The target, a DNA circulation N-terminal domain-containing protein from Eikenella longinqua: MLAASAEQAEQLAALLLSLYQDNPPDPEQLYRQLEQRHLLLQQPYLEGSAELADSVRTLAHTLQKQAQALINLRPPLVQKVVPSDSSLHLLAFRWYGDHSRQAELLRLNPDIVHPNFIARGTVLNAYAQ

The starting design, a 94-residue minibinder: SESTIFALLIRILDLLIYAHAAAKNGDYDEAREDLREIREAIREIGRILREMRREVSGDFEDIIEEGMELVEEQKEQLDEIEEEVEEIEEEDES

Here is the predicted structure of the unmutated complex.
Amino acid sequence: MLAASAEQAEQLAALLLSLYQDNPPDPEQLYRQLEQRHLLLQQPYLEGSAELADSVRTLAHTLQKQAQALINLRPPLVQKVVPSDSSLHLLAFRWYGDHSRQAELLRLNPDIVHPNFIARGTVLNAYAQ
Amino acid sequence: SESTIFALLIRILDLLIYAHAAAKNGDYDEAREDLREIREAIREIGRILREMRREVSGDFEDIIEEGMELVEEQKEQLDEIEEEVEEIEEEDES
Repeated sequence: MLAASAEQAEQLAALLLSLYQDNPPDPEQLYRQLEQRHLLLQQPYLEGSAELADSVRTLAHTLQKQAQALINLRPPLVQKVVPSDSSLHLLAFRWYGDHSRQAELLRLNPDIVHPNFIARGTVLNAYAQ
Repeated sequence: SESTIFALLIRILDLLIYAHAAAKNGDYDEAREDLREIREAIREIGRILREMRREVSGDFEDIIEEGMELVEEQKEQLDEIEEEVEEIEEEDES
């Protein structure tokens, strides 16, 4: 994405930062947006000085590595066995002390049909912490 | 927070695209302004990582320390970009 002018580019960057601060998307969505920009900067035919283009690609690569390191701050994904008939809300509270993480459990387990009844012995994908 | 760092990384990448385009078009003052904004965003990422380091323990300390090392690499790489923009400007003026 190339802006028509530097002023338009600066206004767009400020708008995007404001939107993310007030209503941040989930980390996987942000990572995909970073990857998209990284791919643009890694194009082998960037116009202009070859030295500048190489330095720009080097910084873009380092920024991508930082995004990769931050995505790895998430706890490992493990399998947890449901210890008794329950619901995702109760399991989230049992495992994390936080009922709101039931949305996370649902996202990690897309085959769940009845989130208010999860049978004992069901194996769920879950973050360890 | 982690989400704030991702937003800052996206802003830096967008500003980098714009700084490259500005330098290519001979708009060197604009390119340097974009690079200045990049430097401030890199410093903000470093500040957030240092705050996070105080609050995490165990396995995650190494990940945050890696992030802080990457911030120092970014500063050095930005220094190179700033120098190259200056060199391109001097060549155009000669």

The site was a largely helical, leucine-rich surface. Binder helix 1 lay against target Leu34, Arg37, Leu41, Leu63 and Leu70, while helix 3 followed the target from Ser49 to Leu73. Structures and outcomes alike came from computational prediction, with nothing measured in a laboratory.

## Trial 1

Phe6→Val + Leu70→Glu was a predicted loss. Binder Phe6 had touched target Leu30, Leu34, Ala67, Leu70 and Ile71; valine reached only Leu70. Binder Glu70 kept target Gln66 but lost Thr62 and Lys65, and the pose shifted. Both mutations removed nonpolar packing, so either could be responsible.

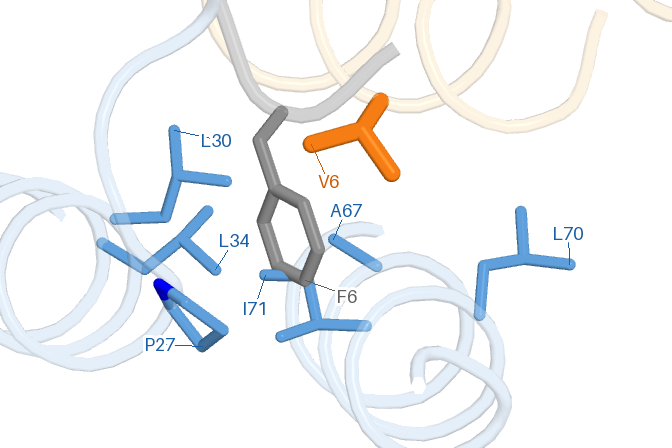
Phe6→Val near target Leu30, Leu34 and Leu70, with the old side chain gray, the new one orange and target residues blue. These views use one predicted model apiece and draw its polar contacts as dashes; a bond that most other predictions lack is treated as absent in the text.

## Trial 2

Leu16→Ser + Phe60→Met was disfavored by the calculation. Binder Leu16 had rested against target Leu41, Val56 and Leu59, whereas the small, polar serine only grazed the last two. Methionine still met target Leu73, making serine the likelier cause.

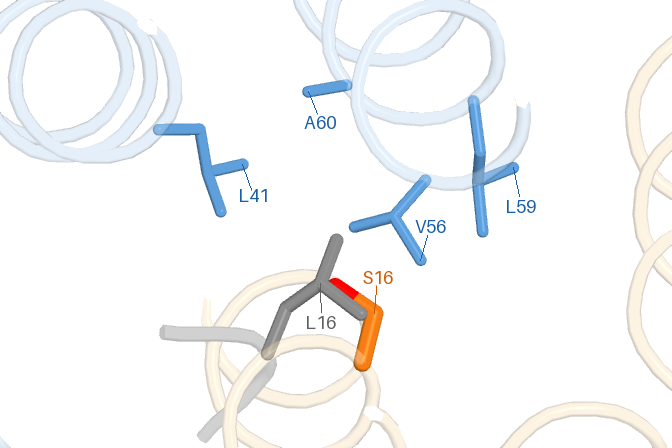
Leu16→Ser beside target Leu41, Val56 and Leu59.

## Trial 3

Arg11→Glu + Tyr18→Phe + Glu84→Asp left predicted affinity about the same. Binder positions 11 and 18 gave up marginal contacts. Binder Asp84 preserved the hydrogen bond to target Ser55, though its charge sat near target Glu51.

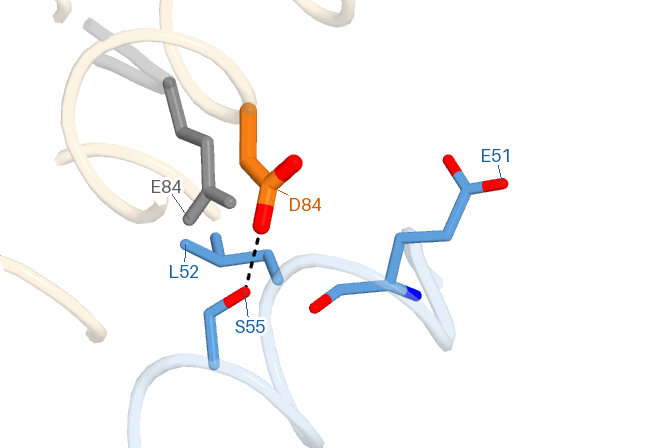
Glu84→Asp beside target Glu51, Leu52 and Ser55.

## Trial 4

Tyr18→Leu + Glu30→Arg was neutral in the calculation. The old side chains had touched target Ala9 and brushed Ala6, respectively. Neither replacement made lasting contact, suggesting that this edge contributed little.

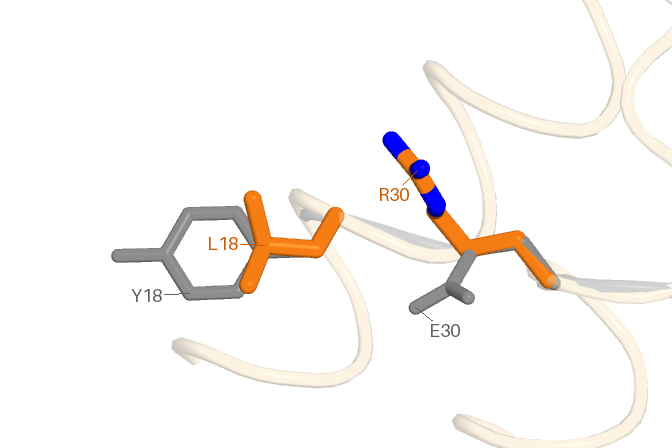
Tyr18→Leu + Glu30→Arg, with the old binder overlaid on the new pose and no target residue close enough to draw.

## Trial 5

Glu2→Lys + Phe6→Leu + Asp59→Arg was expected to enhance affinity and replaced the start as the best design so far. Binder Lys2 settled against target Pro27 and Leu70, which glutamate had only skimmed. Binder Leu6 kept target Leu30, Ala67 and Leu70, trading Leu34 and Ile71 for Pro27. Binder Arg59 made no stable contact. A better fit around the proline may have helped, but no mutation was tested alone.

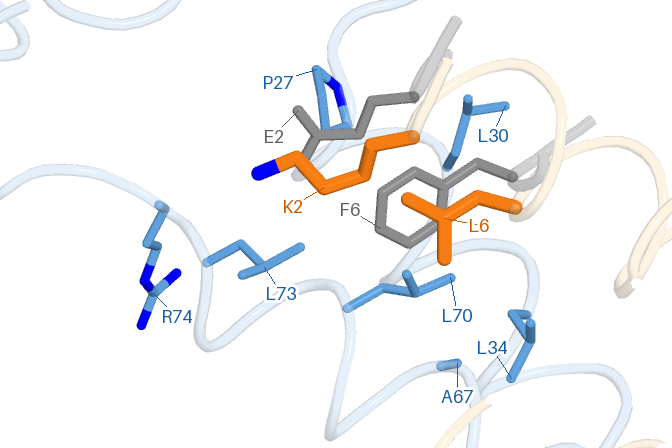
Glu2→Lys + Phe6→Leu near target Pro27, Leu30 and Leu70.

## Trial 6

Leu13→Phe + Glu84→Val gave a predicted gain and was carried forward. Binder Phe13 retained target Leu34, Arg37, Ala60 and Leu63 and added His38 and Leu41, apparently filling the pocket more fully. Binder Val84 lost the hydrogen bond to target Ser55 but stayed against Glu51 and Leu52 without a repelling charge. Either change could explain the gain.

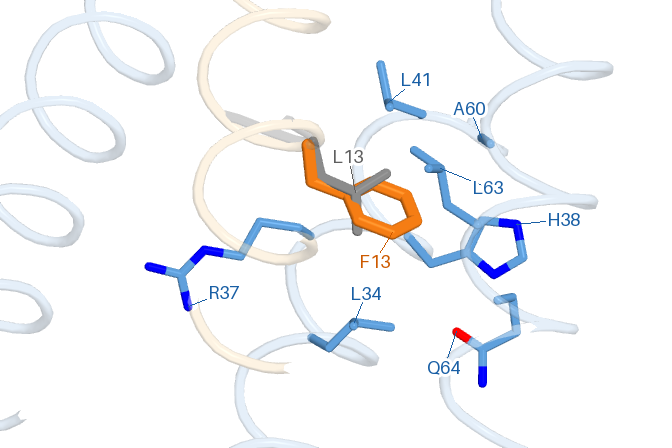
Leu13→Phe among target Leu34, His38, Leu41 and Leu63.

## Trial 7

Leu9→Val + Phe13→Tyr + Leu16→Phe produced a large predicted loss. The original residues had covered the site's nonpolar center, including target Leu34, Leu41 and Leu63. The variant could not be placed reliably, so its contacts offered no explanation.

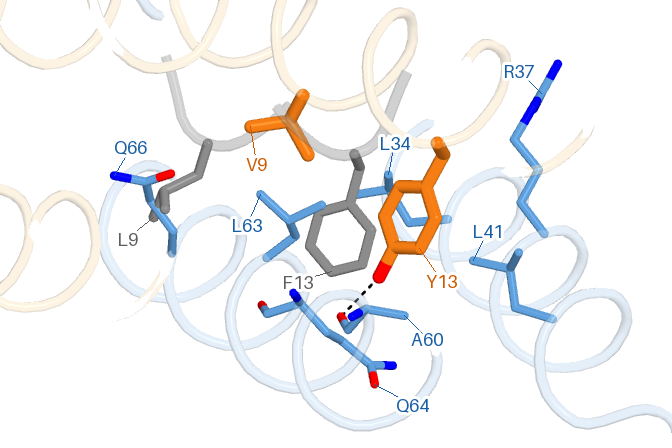
Leu9→Val + Phe13→Tyr near target Leu34, Leu41 and Leu63.

## Trial 8

Lys2→Ile + Thr4→Ile made little computed difference and was not kept. Binder position 2 exchanged target Pro27 and Leu70 for Leu73 and shed a positive charge near target Arg74, effects that may have cancelled. Binder position 4 lost only a glancing contact with target Tyr20.

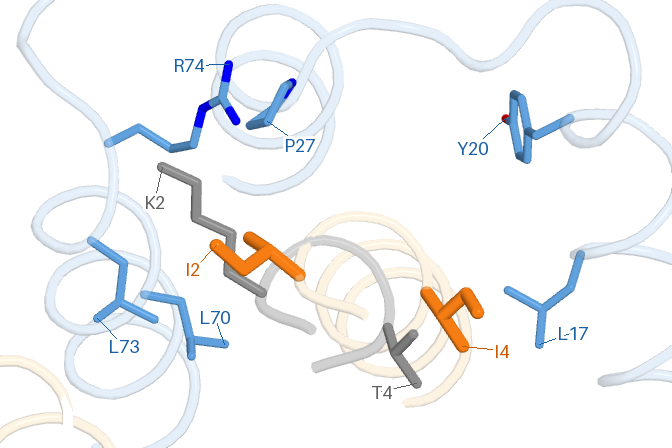
Lys2→Ile + Thr4→Ile near target Tyr20, Pro27 and Leu73.

## Trial 9

Asp14→Gln + Tyr18→Phe was expected to reduce affinity sharply. Binder Asp14's salt bridge to target Arg37 became a hydrogen bond from neutral glutamine, and binder position 18 lost target Glu10. Because Tyr18→Phe had been tolerated in trial 3, the missing salt bridge was the probable cause.

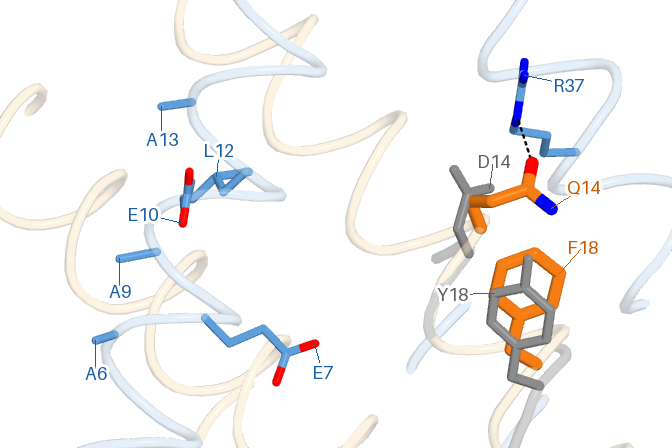
Asp14→Gln + Tyr18→Phe near target Glu10 and Arg37.

## Trial 10

Phe13→Tyr + Tyr18→Asp + Ile63→Glu left the prediction essentially unchanged and was not adopted. Binder Tyr13 kept the ring's packing and added hydrogen bonds to target His38 and the backbone of Ala60 and Gln64, perhaps only repaying the cost of burying a hydroxyl. Binder Asp18 lost target Glu10, while binder Glu63 still touched target Leu73.

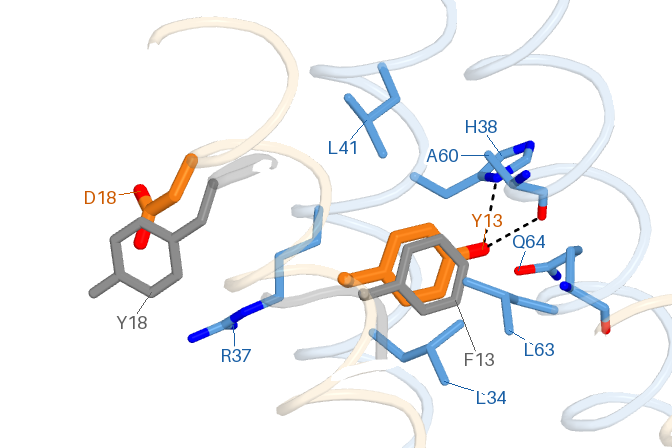
Phe13→Tyr + Tyr18→Asp, shown with target His38, Ala60 and Gln64.

## Trial 11

Tyr18→Asp + His20→Lys was disfavored by the calculation. Binder His20 had contacted target Leu46, Leu52 and Val56 and hydrogen-bonded to the backbone of Glu47; lysine made only faint contacts here. Binder Asp18 was again disengaged, as in the neutral trial 10, pointing to the poorly seated lysine.

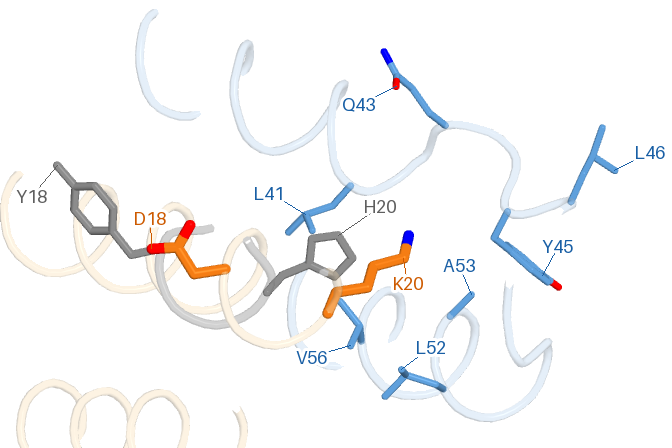
Tyr18→Asp + His20→Lys, shown with target Leu46, Leu52 and Val56.

## Trial 12

His20→Lys + Ile88→Glu was favored by the calculation and became the best design so far. This time binder Lys20 lay against target Leu41, Leu46 and Val56 and hydrogen-bonded to the Leu41 backbone, while binder Lys24 gained a bond to the backbone of target Tyr45. Binder Glu88 replaced packing against target Ser49 and Leu52 with a hydrogen bond to Ser49. Lysine's hydrocarbon stem and charged tip can suit such a mixed surface, but given trial 11, any benefit seemed to depend on the accompanying mutation.

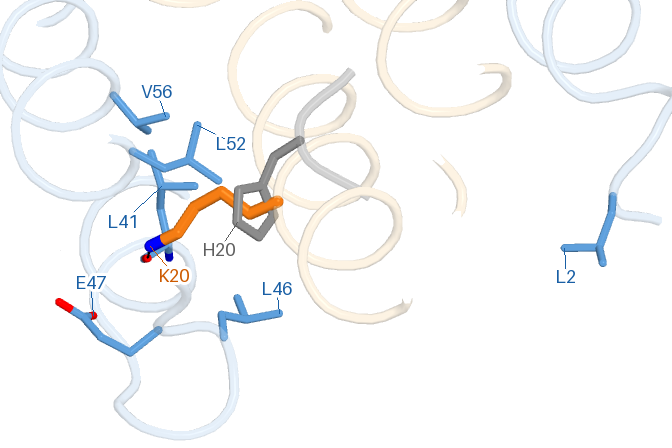
His20→Lys beside target Leu41, Leu46 and Val56.

## Trial 13

Phe13→Met + Val84→Met was a predicted loss. Both methionines kept their predecessors' target neighbors, so those contacts did not explain it. A flexible chain may fill the pocket less well than a ring, and binder Lys20 and Lys24 also lost their bonds to the target backbone.

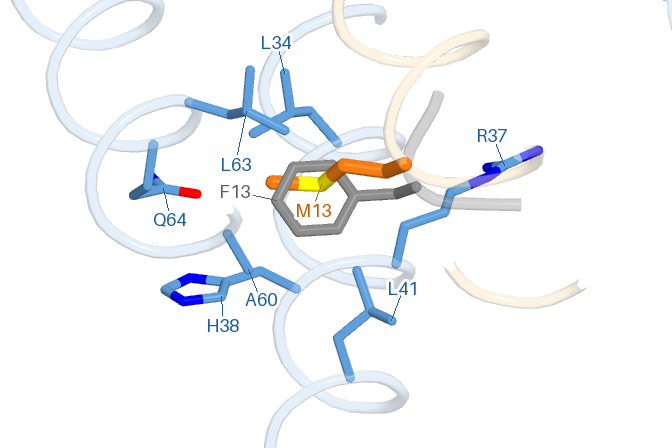
Phe13→Met among target Leu34, His38 and Leu63.

## Trial 14

Leu9→Trp + Ile81→Tyr was strongly disfavored by the calculation, and no dependable binding arrangement emerged. Binder Leu9 had fitted among target Leu34, Leu63, Gln66 and Ala67, and binder Ile81 against target Ser55, Val56 and Leu59. One or both spaces may have been too tight for a bulky aromatic.

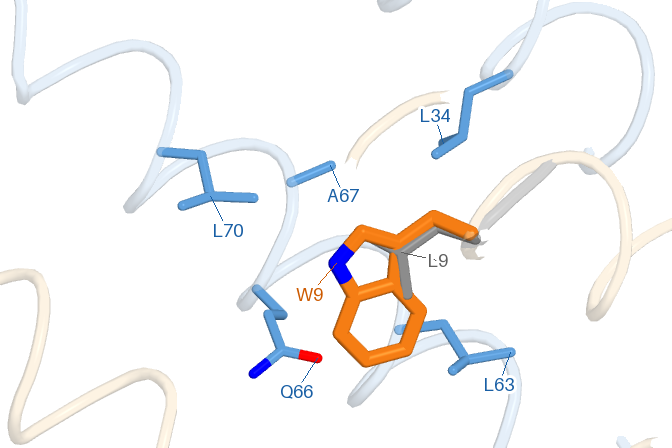
Leu9→Trp overlaid on the earlier design's pose, near target Leu34, Leu63 and Ala67.

## Trial 15

Ile5→Val + Phe13→Tyr brought a large predicted loss. Binder Val5 still touched target Leu70, and binder Tyr13 made the same hydrogen bonds as in trial 10, although binder Gln74 lost its bond to target Gln66. These differences hardly explained the size of the drop. Since tyrosine had once been tolerated, the shorter valine or the changed background may have mattered.

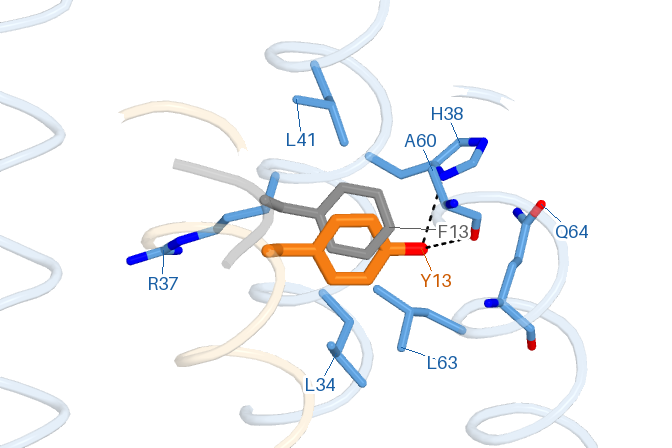
Phe13→Tyr beside target His38, Ala60 and Gln64.

## Trial 16

Ile12→Val + Phe13→Leu was expected to reduce affinity greatly. Binder Val12 still met target Leu63, but binder Leu13 no longer reached target His38, and binder Lys20 and Lys24 lost their bonds to the target backbone. Shrinking adjacent side chains plausibly left the center underfilled.

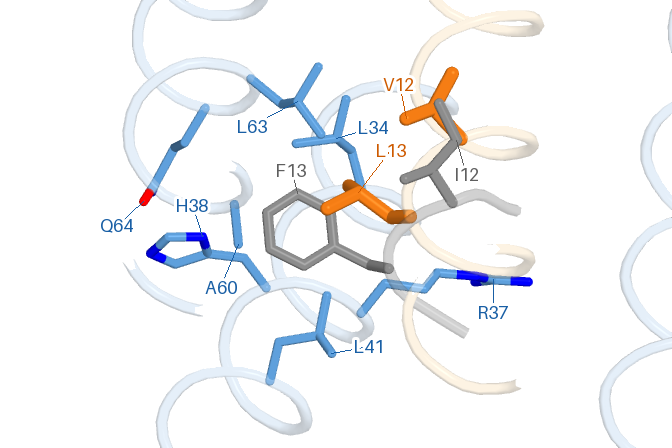
Ile12→Val + Phe13→Leu near target His38, Leu41 and Leu63.

## The resulting design

The overall best came from trial 12 and also carried the mutations of trials 5 and 6. It was a large predicted gain over the start, with a confidently modelled interface.

Its sequence: SKSTILALLIRIFDLLIYAKAAAKNGDYDEAREDLREIREAIREIGRILREMRREVSGRFEDIIEEGMELVEEQKEQLDEIEEVVEEEEEEDES

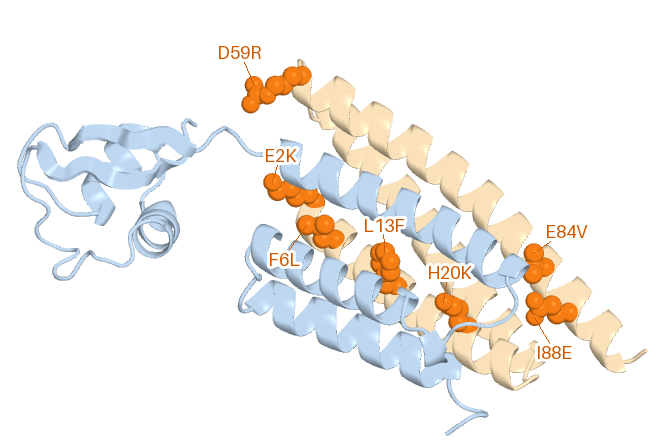
The final complex, with the target pale blue, the binder pale orange and side chains that differ from the start as orange spheres.

The predictions favored a closely fitted nonpolar face on binder helix 1: leucines at 6, 9 and 16, isoleucines at 5 and 12, and phenylalanine at 13 reaching target His38 and Leu41. Beside it, they favored binder Asp14 paired with target Arg37. On helix 3, binder Leu70 and Ile81 supplied packing, while binder Gln74 and Gln77, never mutated, hydrogen-bonded to target Gln66 and Thr62. The preferred design also placed uncharged binder Val84 beside target Glu51 and combined binder Lys20 with Glu88.

Changes to avoid, all inferred from combined mutations, were small side chains at binder positions 6 and 16, a neutral residue at 14, and large aromatics at 9 and 81. At binder position 13, leucine and methionine appeared less suitable than phenylalanine, and tyrosine never came with a predicted gain despite its extra hydrogen bonds. Peripheral binder positions 4, 11, 18 and 30 seemed to ask for little.